# Substitutions in a minibinder against an isoprenoid pathway enzyme

Exposed loops that mix prolines with charged residues pose an awkward chemical problem: a binder must cover small nonpolar surfaces while accommodating polar groups that water already solvates well. The site studied here, on 2-C-methyl-D-erythritol 2,4-cyclodiphosphate synthase from *Chlorobaculum parvum*, was of this kind.

Target sequence: MRIGIGIDVHQFSEDRKLIVGGVEVPSPVGLLGHSDADVLLHAISDALLGAAALGDIGKHFPDTSPDYKDADSMELLKHVGKLLEQEGYKPVNIDTMLLLEKPKIAPYIEQMRRNIASCLDMDMNDVSVKATTNEKLGYVGRQEGACAHAVCLIEKK

Starting 63-residue minibinder: DRRAEADRLNRIYERGKGNMSRRDAKRLRAQVLKAMNAAGDAGDAPLFEELRPLLRLVRPYVR

Co-folded model of the target and the binder:
Amino acid sequence: MRIGIGIDVHQFSEDRKLIVGGVEVPSPVGLLGHSDADVLLHAISDALLGAAALGDIGKHFPDTSPDYKDADSMELLKHVGKLLEQEGYKPVNIDTMLLLEKPKIAPYIEQMRRNIASCLDMDMNDVSVKATTNEKLGYVGRQEGACAHAVCLIEKK
Amino acid sequence: DRRAEADRLNRIYERGKGNMSRRDAKRLRAQVLKAMNAAGDAGDAPLFEELRPLLRLVRPYVR
Repeated sequence: MRIGIGIDVHQFSEDRKLIVGGVEVPSPVGLLGHSDADVLLHAISDALLGAAALGDIGKHFPDTSPDYKDADSMELLKHVGKLLEQEGYKPVNIDTMLLLEKPKIAPYIEQMRRNIASCLDMDMNDVSVKATTNEKLGYVGRQEGACAHAVCLIEKK
Repeated sequence: DRRAEADRLNRIYERGKGNMSRRDAKRLRAQVLKAMNAAGDAGDAPLFEELRPLLRLVRPYVR
């Protein structure tokens, strides 16, 4: 059994939709990035890759590649799941924490869990999504961006 | 009251358009963002979408 961690941060932008966990959340601002900038899915992808010692999302999906411009982060996560399978691993559970001041995430958490679980062929009960503010501290508290933390366990199939 | 706040923000914009200082525009933008988040959190999609154009109208004065 192996542990992985992923942390991802994206800057807010008025020119972007807010996509988190594969869900479009109503927000005056979204997250800036090469892909759809789904900070939660990127953190999960990094956790899974890290647990398998395969590096990080930037190694596998370079920002310089036109193949991934405006890419759907759920498709990137699906590819990560295939990489795990190729190495003989399967996910056991995933726990996550989103840090952002606004908007409220709670109404969308169940759908985010369904999207992630379906993508990775997991039970929803093995995927946890949580959100908190940063108590108005730091770049999260100033609403400059959002941060996601992900931790996972993987095991040999 | 979210409706009353939205009306107040629109009036601030109307008074300042064409000659709004960067400081006043940043303040107004922050208030519009707060109002949009409140409308979104309350599930008030009509009010949320009403405020979105105001956010865009203020943006040139901030830059």

All structures and binding effects described here were predicted by computation, and none was measured. Each mutant carried substitutions in the binder and was compared with the template, the best design up to that point.

## p.Arg29Asn and p.Leu55Tyr

Binder Arg29, on helix 2, formed a salt bridge with target Glu14, against which Leu55 packed from helix 3. Replacing both lowered predicted affinity. The mutant could not be placed reliably, so its contacts offered no explanation.

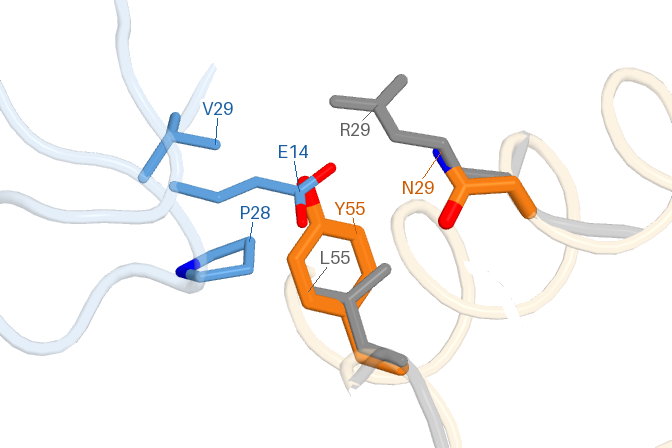
Substitutions p.Arg29Asn and p.Leu55Tyr, overlaid on the template pose near target Glu14 and Pro28, with old side chains gray, new ones orange and target residues blue. Throughout, dashed lines are the polar contacts of just the one model drawn; the text follows the consensus of the predictions, so the two can differ.

## p.Leu33Val, p.Asp41Asn and p.Phe48Tyr

Leu33 touched target Pro28, Asp41 engaged target Lys102 and Lys104, and Phe48 covered target Pro26 through Pro28. This mutant underperformed in silico. Its binding geometry was uncertain, and no single substitution could be blamed.

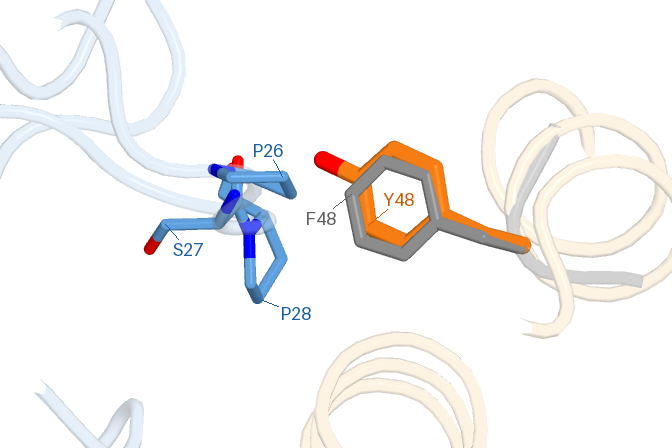
Substitution p.Phe48Tyr, overlaid on the template pose beside target Pro26, Ser27 and Pro28.

## p.Asn37Tyr

Asn37, on helix 2, lay against target Pro28 and Lys102. With tyrosine there, predicted affinity rose sharply, and the mutant became the template. Tyr37 kept those contacts and reached target Pro103, suggesting that its broad ring spanned the two loops better. Aromatic faces often pack well against proline.

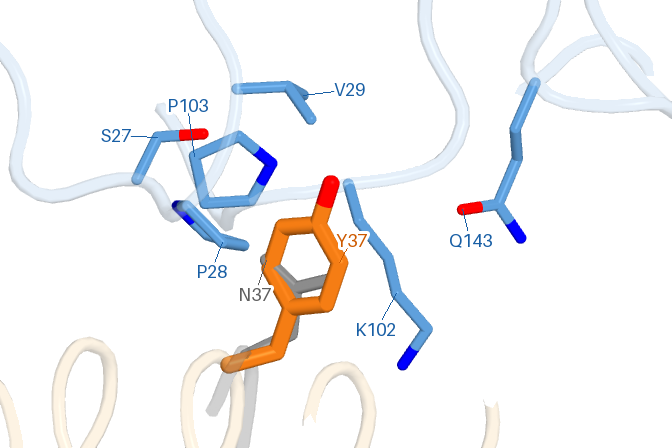
Substitution p.Asn37Tyr near target Pro28, Lys102 and Pro103.

## p.Tyr37Glu, p.Asp41Tyr and p.Phe48Met

Tyr37 and Phe48 covered the target's prolines, while Asp41 hydrogen-bonded to the backbone of target Lys104. Together, the substitutions were predicted to destabilize the complex greatly. No dependable pose emerged, although a carboxylate would plausibly suit the prolines poorly.

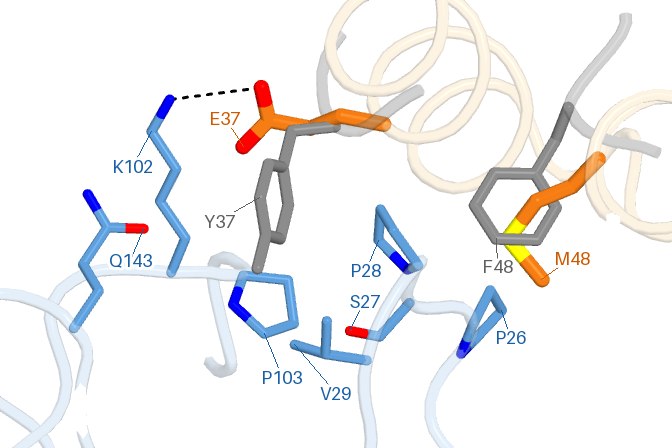
Substitutions p.Tyr37Glu and p.Phe48Met near target Pro26, Pro28 and Pro103.

## p.Lys34Glu and p.Asp41Gln

Lys34, on helix 2, had no steady partner, and Asp41 held target Lys104. Predicted affinity was essentially unchanged, so the template stayed. Glu34 gained a salt bridge to target Lys102, while Gln41 kept the packing but lost the backbone hydrogen bond. These effects may have cancelled.

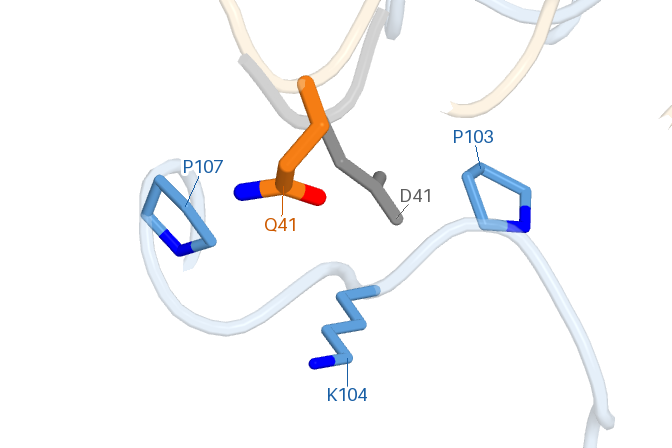
Substitution p.Asp41Gln beside target Pro103, Lys104 and Pro107.

## p.Asp41Gly and p.Phe48Leu

Asp41 contacted target Lys104, and Phe48, on helix 3, lay across target Pro26 through Pro28. The mutant outperformed the template in silico and replaced it. Gly41 made no lasting contact and Leu48 let go of target Pro28, but binder Arg52 now hydrogen-bonded to the backbone of target Ser27 and Pro28. The smaller leucine probably gave it room.

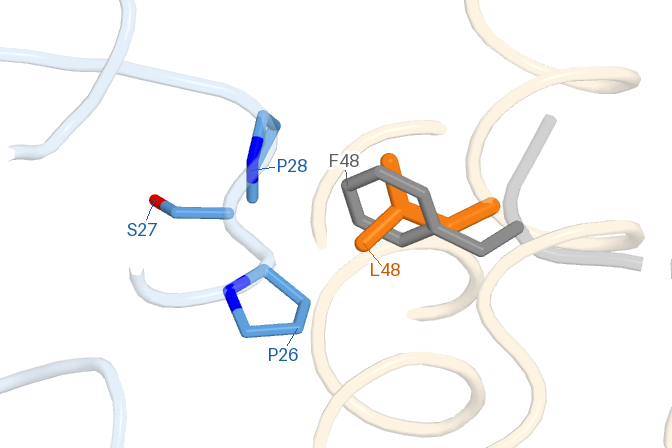
Substitution p.Phe48Leu against target Pro26, Ser27 and Pro28.

## p.Tyr37Ile

Tyr37 rested on target Pro28, Lys102 and Pro103. Predicted affinity fell steeply with isoleucine. No trustworthy pose was found, but hydrophobicity alone seemed insufficient: a short, branched side chain lacks the ring's reach and flat face.

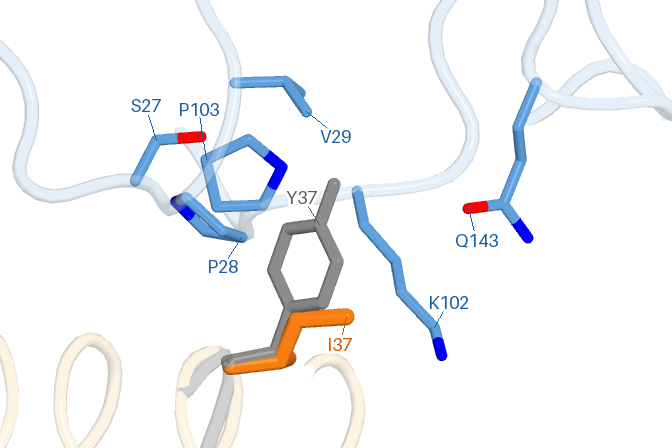
Substitution p.Tyr37Ile, overlaid on the template pose near target Pro28, Lys102 and Pro103.

## p.Arg29Gly, p.Tyr37Ile and p.Arg52Val

Arg29 paired with target Glu14, Tyr37 spanned the proline loops, and Arg52 bonded to target backbone. The mutant underperformed badly in silico and had no clear placement. Because p.Tyr37Ile was damaging alone, little could be inferred about the other substitutions.

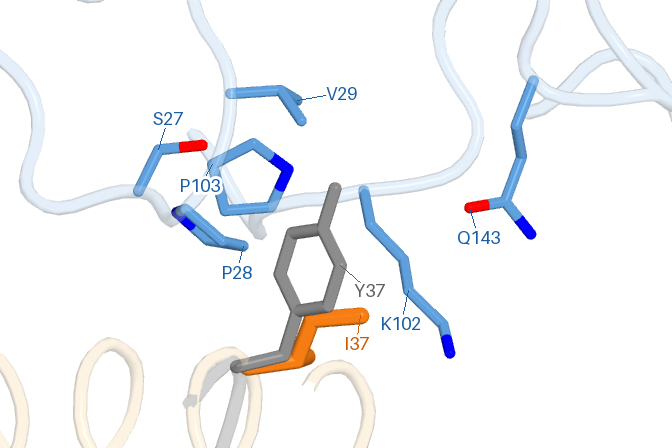
This mutant's p.Tyr37Ile, superimposed on the template pose near target Pro28, Lys102 and Pro103.

## p.Leu48Phe

Leu48 touched target Pro26 and Ser27. Restoring phenylalanine was predicted to destabilize the complex strongly. The ring regained target Pro28, but Arg52 lost its hydrogen bonds to the backbone. This isolated leucine's advantage and supported the idea that it left space for arginine.

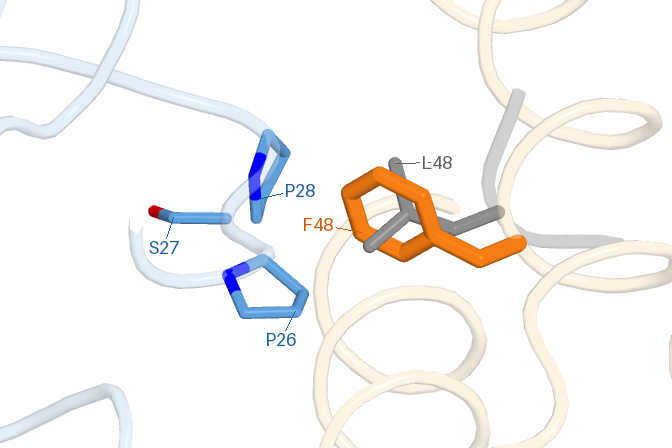
Substitution p.Leu48Phe against target Pro26, Ser27 and Pro28.

## p.Arg29Gln and p.Tyr37Lys

Arg29 complemented target Glu14, and Tyr37 lay on target Pro28, Lys102 and Pro103. Predicted affinity fell far below the template's. The pose was unresolved, although exchanging the ring for a positive charge near target Lys102 was a plausible cause.

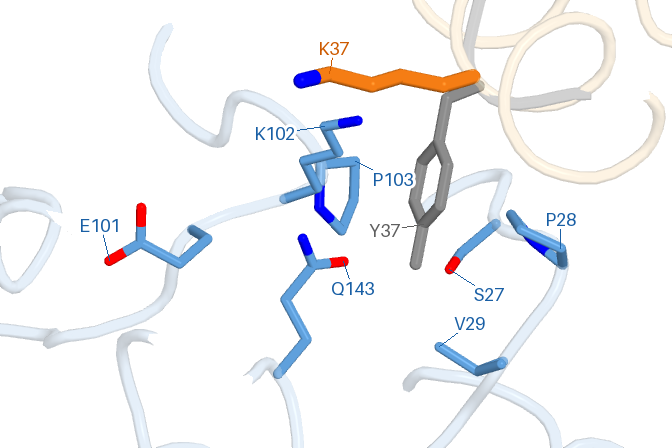
Substitution p.Tyr37Lys, overlaid on the template pose near target Pro28, Glu101 and Lys102.

## p.Arg29His

Histidine replaced the arginine that formed a salt bridge with target Glu14. The mutant roughly matched the template in silico and was not carried forward. His29 hydrogen-bonded to the same glutamate, apparently an adequate exchange.

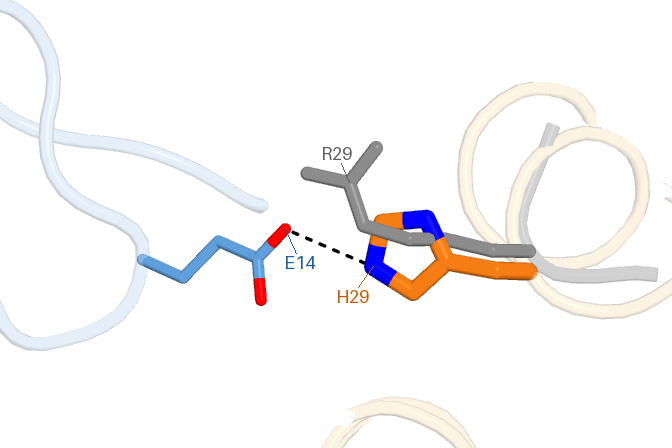
Substitution p.Arg29His beside target Glu14.

## p.Lys34Glu and p.Arg52Met

Lys34 lacked a regular contact, whereas Arg52 bonded to the backbone of target Ser27 and Pro28. A large fall in predicted affinity followed. Glu34 again paired with target Lys102, but Met52 merely leaned on target Pro28. The likelier cost was methionine, whose side chain cannot donate hydrogen bonds.

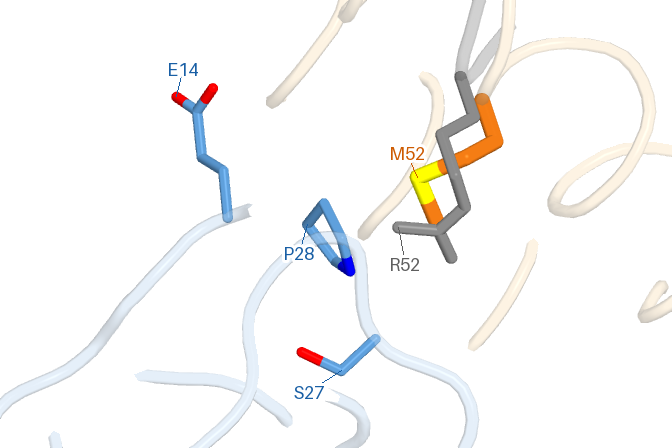
Substitution p.Arg52Met near target Glu14, Ser27 and Pro28.

## p.Arg29His, p.Met36Leu and p.Gly40Ile

Along helix 2, Arg29 paired with target Glu14, Met36 touched target Pro28, and Gly40 grazed target Pro26 and Tyr108. The combination underperformed severely in silico, without a reliable pose. Since His29 had been tolerated, suspicion fell on the branched Leu36 or on crowding by Ile40.

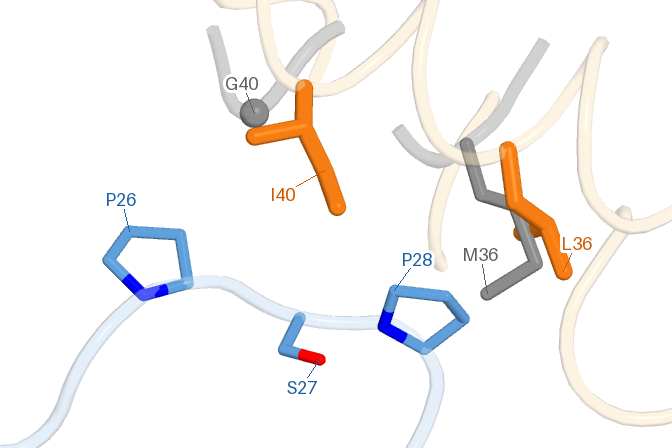
Substitutions p.Met36Leu and p.Gly40Ile near target Pro26, Ser27 and Pro28.

## p.Leu55Lys

Leu55 rested against target Glu14. Lysine was predicted to destabilize the complex substantially, although it kept that packing and hydrogen-bonded to the backbone of target Glu14 and Pro28. The contacts did not explain the loss; stripping water from the charged amine may have been costly.

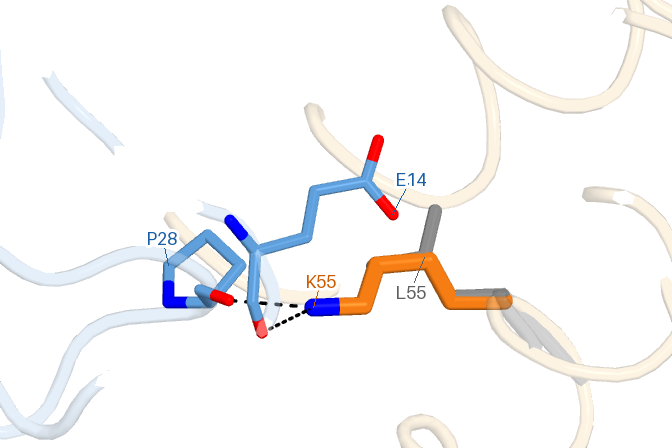
Substitution p.Leu55Lys beside target Glu14 and Pro28.

## p.Leu33Arg, p.Lys34Glu and p.Gly41Asp

Leu33, on helix 2, touched target Pro28, while Lys34 and Gly41 had no steady partners. Predicted affinity rose, and all three substitutions entered the template. Arg33 formed a salt bridge with target Glu14, as did Glu34 with target Lys102. Asp41 recovered the backbone bond to target Lys104, and binder Ala45 settled against target Pro26. Charge matching probably helped, though individual contributions were not separated.

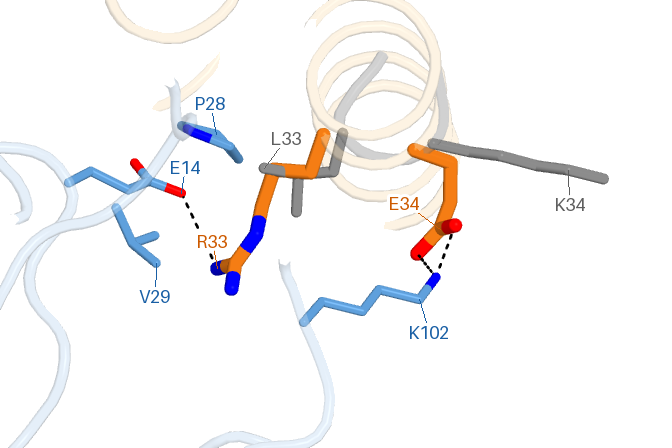
Substitutions p.Leu33Arg and p.Lys34Glu near target Glu14, Pro28 and Lys102.

## p.Arg33Asn and p.Leu55Glu

Arg33 and Leu55 both contacted target Glu14. In silico, the mutant underperformed by a wide margin. Asn33 lost the salt bridge and only brushed target Pro28, while Glu55 brought a negative charge near target Glu14, probably repelling it. Binder Arg59 gained packing there, but Ala45 left target Pro26.

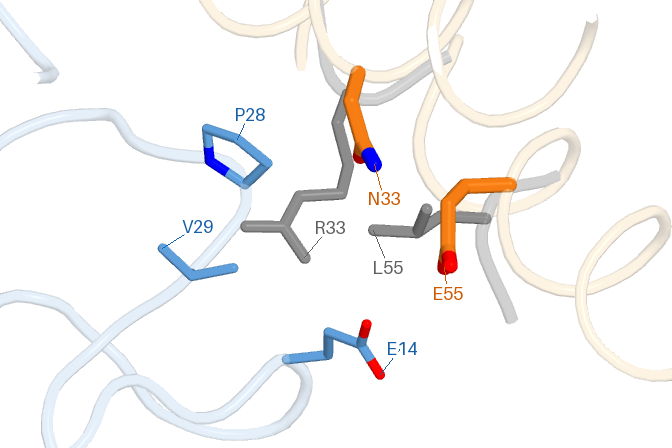
Substitutions p.Arg33Asn and p.Leu55Glu near target Glu14 and Pro28.

## p.Glu34Gln, p.Asp41Trp and p.Leu48Val

Glu34 paired with target Lys102, Asp41 held target Lys104, and Leu48 covered target Pro26 and Ser27. Predicted affinity fell markedly. Gln34 reduced the salt bridge to a hydrogen bond, Trp41 lay on target Lys104 and Pro107 without bonding to the backbone, and Val48 kept leucine's partners. Added packing apparently could not repay the weakened polar interactions.

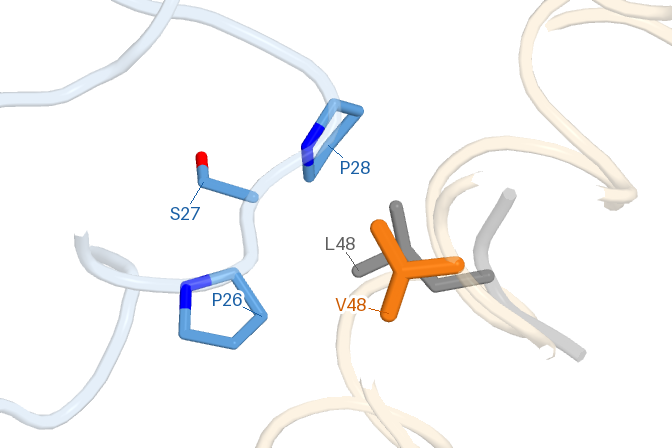
Substitution p.Leu48Val against target Pro26, Ser27 and Pro28.

## p.Met36Tyr and p.Tyr37Phe

Met36 and Tyr37 shared target Pro28. These substitutions were predicted to destabilize the complex considerably. Phe37 kept tyrosine's contacts and Tyr36 spread over target Pro26 through Pro28, but Leu48 and Arg52 lost target Ser27, and Ala45 lost target Pro26. Tyr36 may have displaced helix 3, although the hydroxyl missing from position 37 could also have mattered.

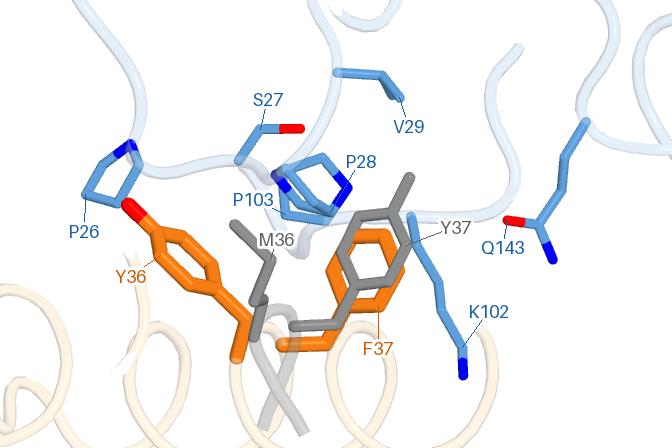
Substitutions p.Met36Tyr and p.Tyr37Phe near target Pro26, Ser27, Pro28 and Pro103.

## What the predictions favored

The best design carried p.Leu33Arg, p.Lys34Glu, p.Asn37Tyr and p.Phe48Leu, and far outperformed the start in silico, with a confidently modelled interface.

Final sequence: DRRAEADRLNRIYERGKGNMSRRDAKRLRAQVREAMYAAGDAGDAPLLEELRPLLRLVRPYVR

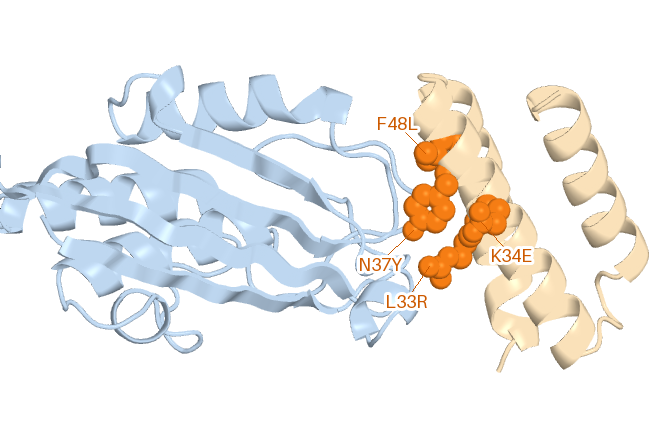
The final complex, with the target pale blue, the binder pale orange and side chains differing from the start as orange spheres.

The predictions favored tyrosine at binder position 37, spanning target Pro28 and Pro103, and leucine at 48, with Arg52 bonding to the target backbone. Binder Met36, Ala45 and Leu55 supplied the surrounding packing. Complementary charges lined this patch: Arg29 and Arg33 faced target Glu14, Arg59 faced target Asp15, and Glu34 faced target Lys102. Position 29 also accepted histidine, and Asp41's bond to target Lys104 seemed dispensable in some combinations.

Single substitutions argued against Ile37, Phe48 and Lys55 in the binder. Combined ones warned, less conclusively, against charge at 37, an acid at 55, extra bulk at 36, 40 or 41, and losing the hydrogen-bond donor at 52.